The target was a CRM domain-containing protein from Deltaproteobacteria, possibly one domain of a longer chain. Its site comprised an N-terminal strand, neighboring helices and an acidic loop near the C terminus.

Target sequence: MSIERAHVGLVQRLSPNLTGRQRRQLRGLAHELHAVVTIGHSGVTTGVIGSLHDALAAHELVKVKFLDTCEEDLSEAAALITQRTSSSLVQKIGHVLVIYRPDPDEPKLQLVSPK

The starting design was a 70-residue minibinder: RLELIRRIVEFVERELEKEEDSPKPFFHYEYEGIPVFVARKRSPKETRYQIWILMPEGKLHLVRVIRLLQ

Predicted complex (target, then binder):
Amino acid sequence: MSIERAHVGLVQRLSPNLTGRQRRQLRGLAHELHAVVTIGHSGVTTGVIGSLHDALAAHELVKVKFLDTCEEDLSEAAALITQRTSSSLVQKIGHVLVIYRPDPDEPKLQLVSPK
Amino acid sequence: RLELIRRIVEFVERELEKEEDSPKPFFHYEYEGIPVFVARKRSPKETRYQIWILMPEGKLHLVRVIRLLQ
């Protein structure tokens, strides 16, 4: 077992700013997704952040649904979620958010060129 | 802050030894009140662990990538 190549220290990877083309690409991909995380009346808890992290690590592009019992403002929740998960907001419509975070080492989704 | 991160990584490494045979792709721990999230990714060439922490100021940080080569 070799860990000589382990990355040492603190590395923060933030999602890049997404272009309009990239957002449109991601929204198209998200159309076929089902919500993988649902947020209820307790709102954006540490447990929810953990679930979102797992989903982002697995899928990079994640659809999140807020139940009617959730009292949080969707715009405030989106800001909190993207900050705490280091993700980017792709879409906010109705009670649904779509967020994106590429794998820091090996992104799965191939985004269209920024230009 | 580096010393705290070192202790968290050591703690996670000990906990992951308990999961060597587990198929789980994700692990959630808490160290001194700090949530820790680990993603395990397997490929033919390596097993990779990404260790993330959620600091009190609310931002998720990737603090270590561990690669176990085949």

Every structure was a model, and every verdict on binding came from a prediction of interface quality rather than a measurement. Each candidate was made from, and compared with, the parent sequence, meaning the best design up to that point. All substitutions were in the binder.

The first candidate changed arginine 1 to tryptophan, at a loop position with no steady target contact. Predicted affinity was essentially unchanged, and the parent was kept. The tryptophan found no lasting partner either.

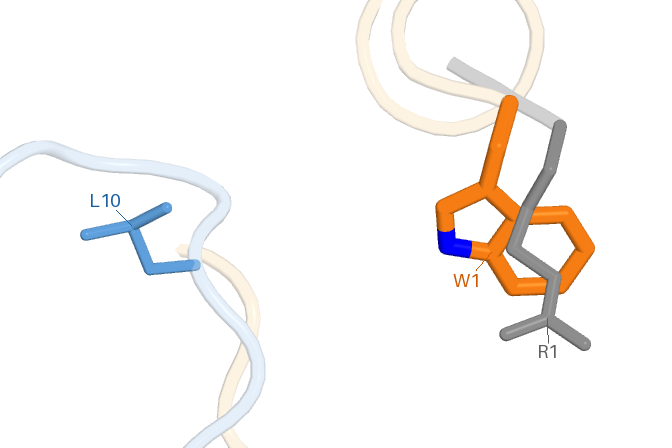
Arginine 1 to tryptophan is shown with target Leu10, with the old side chain gray, the new one orange and target residues blue. Dashes in these pictures mark polar contacts in a single prediction; some don't hold up in repeat predictions, and the text doesn't count them.

Next came leucine 54 to glutamine, in the third strand, where the leucine lay against target Arg84. The modelled interface deteriorated sharply. The binder could no longer be placed with confidence, perhaps because a polar amide poorly replaced a nonpolar surface beside the arginine's hydrocarbon stem.

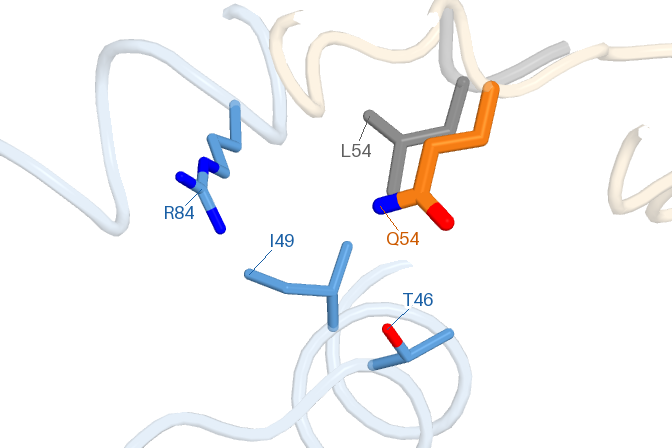
Leucine 54 to glutamine is shown with target Thr46, Ile49 and Arg84.

Candidate 3 combined arginine 1 to isoleucine, arginine 48 to proline and glutamate 57 to lysine. Arg1 had no steady partner, Arg48 formed a salt bridge with target Asp105 and rested on Glu106, and Glu57 grazed target Gln83. A large loss was predicted, and no reliable pose emerged. Proline was a plausible culprit, since it removed a charge pair and fits strands badly, but it was not tested alone.

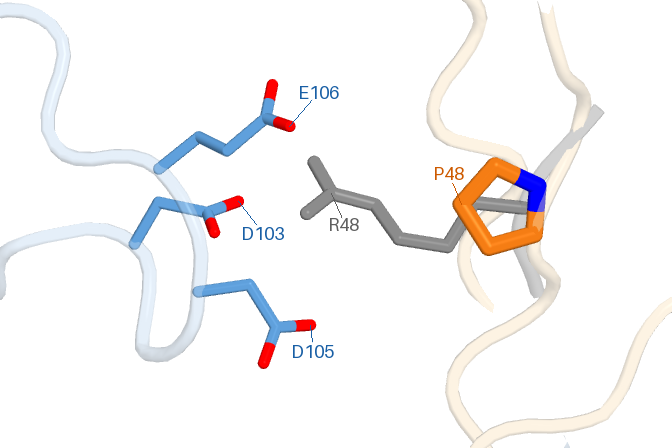
Arginine 48 to proline, laid onto the parent's pose, is shown with target Asp103, Asp105 and Glu106.

In the fourth strand, valine 65 to glutamate accompanied arginine 67 to lysine. Both original residues brushed the target's N-terminal strand and Asp105. The pair was computed to be strongly unfavorable. With the pose uncertain, repulsion between the glutamate and target Asp105 remained only a possible explanation.

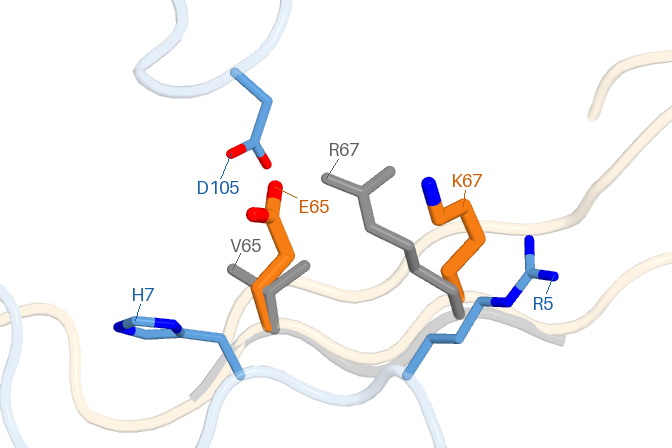
Valine 65 to glutamate and arginine 67 to lysine, laid onto the parent's pose, are shown with target Arg5, His7 and Asp105.

Candidate 5 changed valine 63 to isoleucine and arginine 67 to histidine. The valine touched target Leu10, while the arginine skimmed Ser2, Ile3, Arg5 and Asp105. Predicted affinity was lower. Isoleucine kept the Leu10 contact, and histidine lightly met target Glu4, Arg5, Ala6 and Val8. Losing a positive charge near Asp105 may have mattered, but these faint contacts settled little.

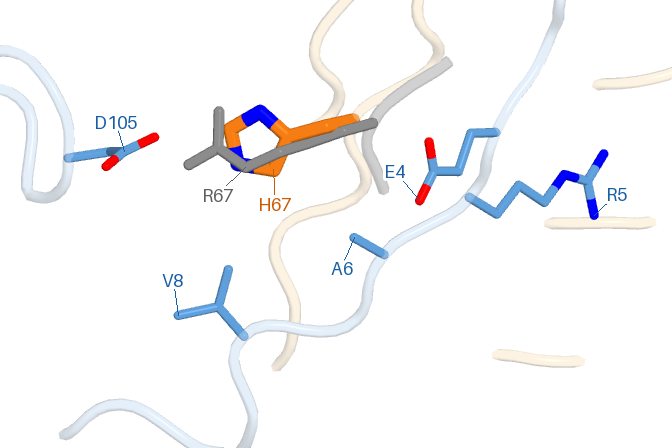
Arginine 67 to histidine is shown with target Glu4, Arg5, Ala6, Val8 and Asp105.

Phenylalanine 37 to leucine was paired with leucine 69 to phenylalanine. Phe37, in the second strand, covered target Gly50 and His53, whereas Leu69 only grazed target Ser2. The combination was predicted to be very harmful and gave no dependable pose. A glycine leaves a flat patch on a helix, which a ring may have covered better than leucine could.

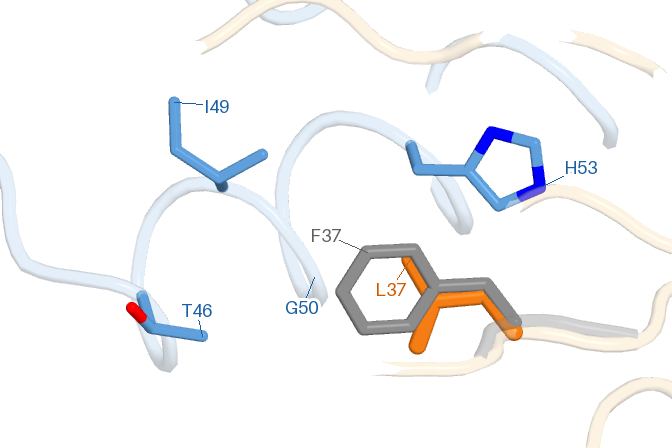
Phenylalanine 37 to leucine, laid onto the parent's pose, is shown with target Thr46, Ile49, Gly50 and His53.

Candidate 7 carried only leucine 62 to asparagine. This fourth-strand leucine packed against target Pro104 and shared a backbone hydrogen bond with Val11. Predicted affinity fell steeply, and the placement became uncertain. Asparagine could in principle make the same backbone bond, so lost hydrophobic packing was the likelier cause.

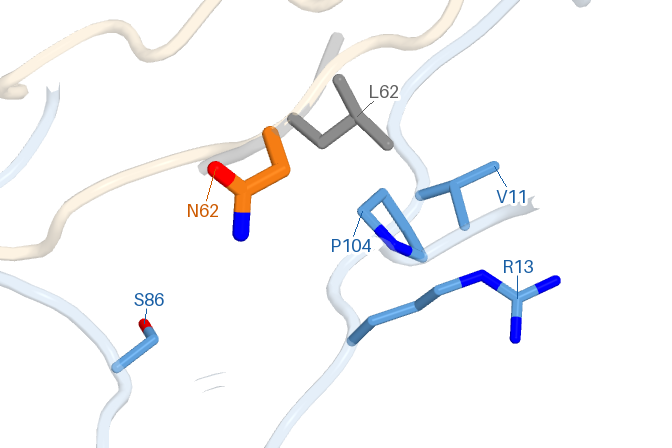
Leucine 62 to asparagine, laid onto the parent's pose, is shown with target Val11, Arg13, Ser86 and Pro104.

Leucine 54 to glutamine returned alongside histidine 61 to glutamine and leucine 68 to aspartate. Leu54 touched target Arg84, His61 skimmed target Leu10 through Gln12, and Leu68 lay on target Met1 and Ile3. The modelled interface deteriorated, again without a trustworthy pose. Both leucines had become polar, although nothing in the contacts explained why the loss was smaller than with Gln54 alone.

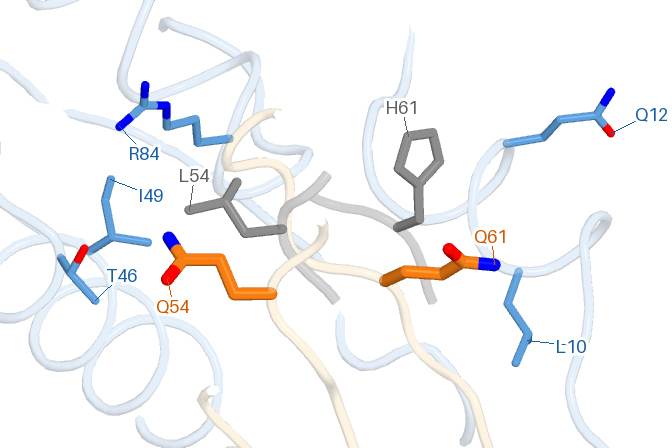
Leucine 54 to glutamine and histidine 61 to glutamine are shown with target Leu10, Gln12, Thr46, Ile49 and Arg84.

Candidate 9 joined lysine 41 to arginine, tryptophan 52 to phenylalanine and leucine 68 to proline. Lys41 bonded to target Asp103 and the Ala57 backbone, Trp52 spanned target His53, Arg101 and Pro104, and Leu68 covered target Met1 and Ile3. The result was a large predicted loss with no settled pose. Either the smaller ring or a proline in the strand could have been responsible.

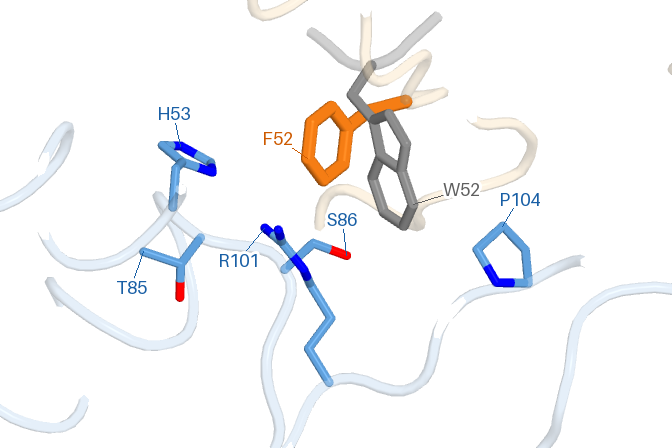
Tryptophan 52 to phenylalanine is shown with target His53, Thr85, Ser86, Arg101 and Pro104.

Tryptophan 52 to tyrosine altered the same third-strand contact, together with glutamate 57 to leucine in the loop by target Gln83. These were computed to be highly unfavorable, and the pose was doubtful. Both single-ring replacements had now accompanied large losses, suggesting that the indole's breadth mattered, though neither was isolated.

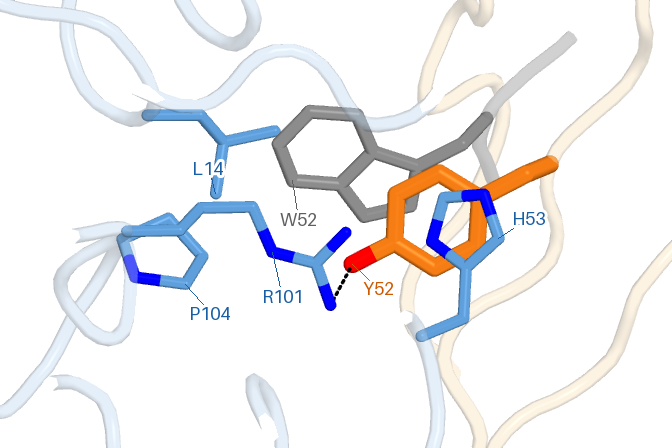
Tryptophan 52 to tyrosine is shown with target Leu14, His53, Arg101 and Pro104.

Candidate 11 made histidine 28 to arginine, glutamine 50 to histidine and histidine 61 to valine. His28 lay on target Gly50 and hydrogen-bonded to Asp54, Gln50 bonded to target Asp103 and Asp105 over Pro104, and His61 grazed the target near Val11. The set was predicted to be harmful. No convincing pose was found, though a long arginine may have fitted the helix less well than a compact ring.

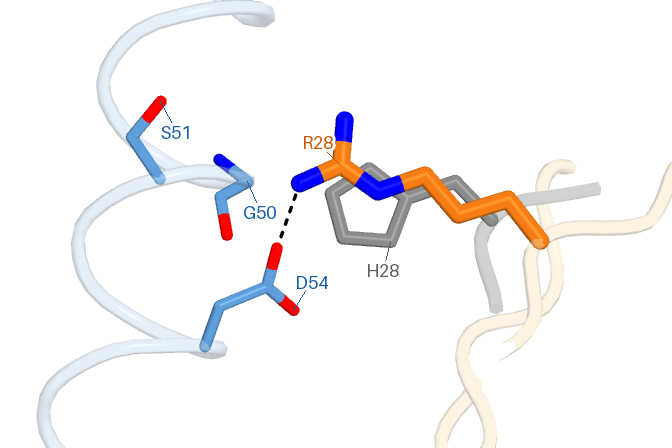
Histidine 28 to arginine is shown with target Gly50, Ser51 and Asp54.

Phenylalanine 26 to histidine affected a first-strand residue resting on target Asp54 and Ala58. The modelled interface improved, and this candidate became the parent sequence. Histidine kept only the Asp54 contact, while binder Leu60 gained packing on target Ile49 and binder Val65 on target Asp105. A polar ring probably suited the neighboring carboxylate better.

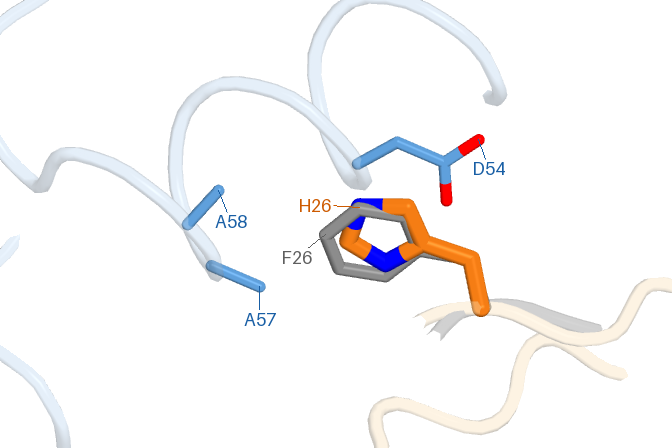
Phenylalanine 26 to histidine is shown with target Asp54, Ala57 and Ala58.

Candidate 13 combined glutamate 13 to threonine, leucine 54 to tyrosine and valine 65 to tyrosine. In this parent, helical Glu13 formed a salt bridge with target Arg5, Leu54 merely brushed target Thr46 and Ile49, and Val65 touched target Asp105 and bonded to the Ala6 backbone. The set was predicted to be harmless but offered no gain, so the parent stayed. Tyr54 packed against and hydrogen-bonded to target Arg84, and Tyr65 met target Arg5. These gains may have been offset by losses that included the Arg5 salt bridge and Ala6 backbone bond.

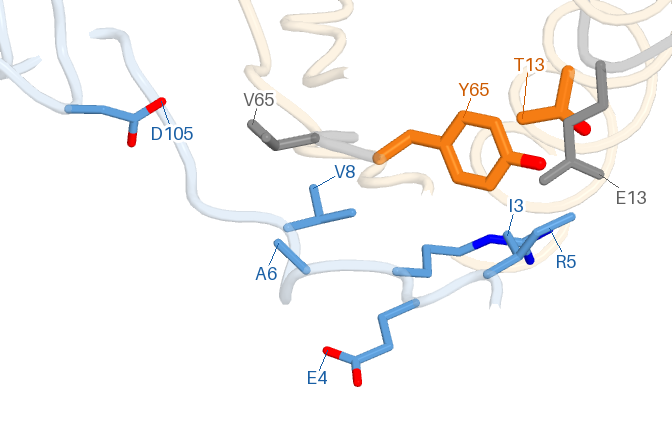
Valine 65 to tyrosine and glutamate 13 to threonine are shown with target Ile3, Glu4, Arg5, Ala6, Val8 and Asp105.

Lysine 41 to tyrosine, leucine 54 to lysine and isoleucine 66 to leucine followed. The original residues respectively bonded to target Asp103 and Ala57, grazed target Thr46 and Ile49, and packed on target Ile3. Predicted affinity was far lower, with no secure pose. Removing a positive charge from the acidic loop's vicinity and adding one near target Arg84 could both have hurt.

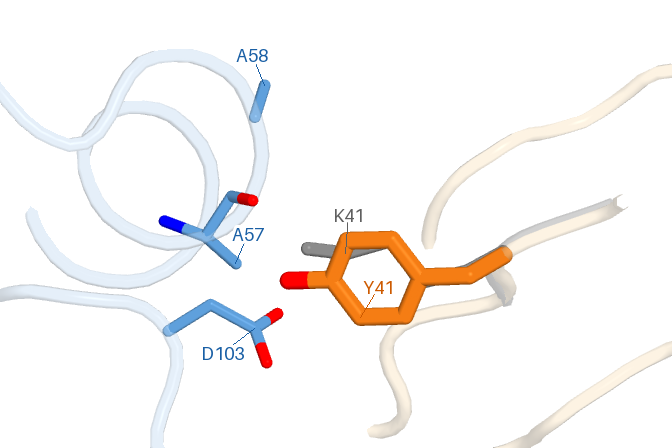
Lysine 41 to tyrosine, laid onto the parent's pose, is shown with target Ala57, Ala58 and Asp103.

Candidate 15 introduced proline 35 to valine, leucine 62 to phenylalanine and isoleucine 66 to threonine. Pro35 scarcely reached target Thr46, Leu62 touched target Val8 and Pro104, and Ile66 lay on target Ile3. A large gain was predicted, and all three passed into the parent sequence. Val35 packed on target Thr46, Phe62 met target Val11 and Pro104, and Thr66 made a backbone hydrogen bond with target Glu4. Valine and threonine favor strands, and phenylalanine offers more hydrophobic surface, but their shares could not be separated.

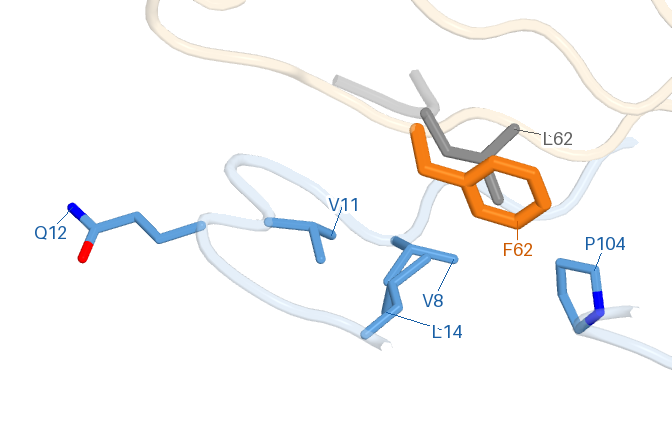
Leucine 62 to phenylalanine is shown with target Val8, Val11, Gln12, Leu14 and Pro104.

Alanine 39 to tyrosine was combined with glutamine 50 to histidine. The alanine hardly touched target Ala57, and the glutamine bonded to target Asp103 and Asp105 while resting on Pro104. The pair was predicted to be helpful and was carried forward. Tyr39 spread over target His53, Asp54 and Ala57, hydrogen-bonding to the side chain and backbone of Asp54. His50 retained the Pro104 and Asp105 contacts, and its presence here suggested that it had not driven the loss in candidate 11.

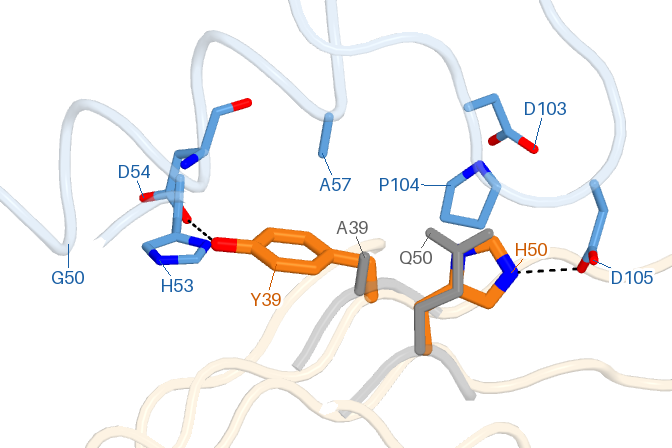
Glutamine 50 to histidine and alanine 39 to tyrosine are shown with target Gly50, His53, Asp54, Ala57, Asp103, Pro104 and Asp105.

Tyrosine 39 to threonine then replaced that ring on the target helix, along with its bonds to Asp54. Predicted affinity held level, and the parent was retained. Threonine touched only target Ala57, while binder His28 regained packing on target Asp54. The tyrosine's many contacts thus appeared dispensable, so the preceding gain may have come from His50 or from simply outgrowing alanine.

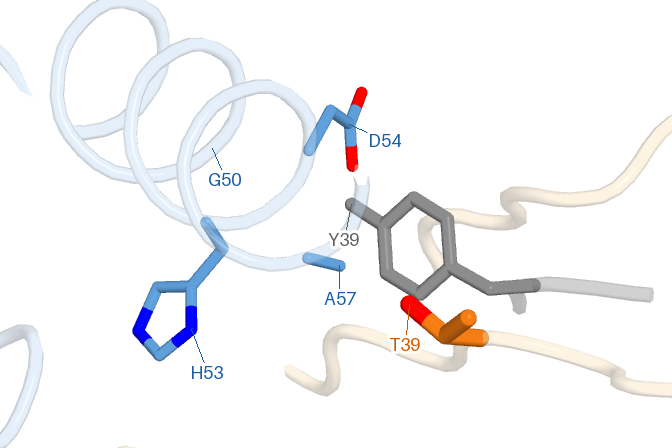
Tyrosine 39 to threonine is shown with target Gly50, His53, Asp54 and Ala57.

The best design was candidate 16, which carried His26, Val35, Tyr39, His50, Phe62 and Thr66. Its interface was confidently modelled and predicted to be far better than the starting one.

Final sequence: RLELIRRIVEFVERELEKEEDSPKPHFHYEYEGIVVFVYRKRSPKETRYHIWILMPEGKLHFVRVTRLLQ

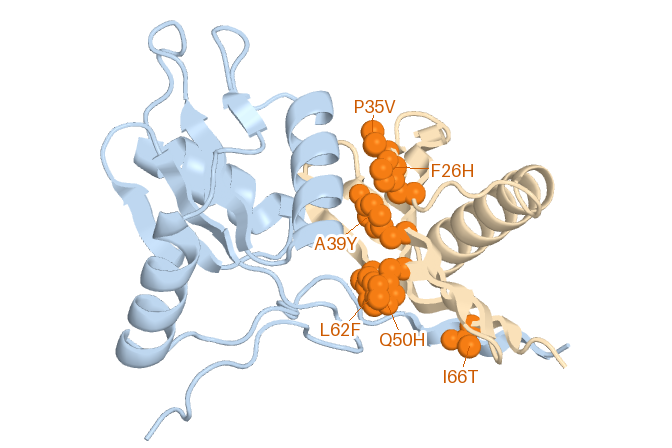
The final complex is shown with the target pale blue, the binder pale orange and side chains differing from the start as orange spheres.

The predictions favored a binder whose fourth strand paired with the target's N-terminal strand, through backbone bonds from positions 62, 64, 66 and 68. Hydrophobic packing centered on binder Trp52 and Phe62 against target Leu14 and Pro104, with Leu60 and Phe37 beside target His53. Along that helix, the models favored valine at 35 and histidines at 26 and 28 near target Asp54, while 39 accepted tyrosine or threonine. The target's acidic loop was met by positive or hydrogen-bonding side chains at binder positions 41, 48, 50 and 64.

The clearest things to avoid, according to the predictions, were glutamine at 54 and asparagine at 62, where larger nonpolar surfaces fared better. Smaller side chains at 37 or 52, new prolines in strands and an acid near target Asp105 were also suspect, although each was seen only alongside other substitutions.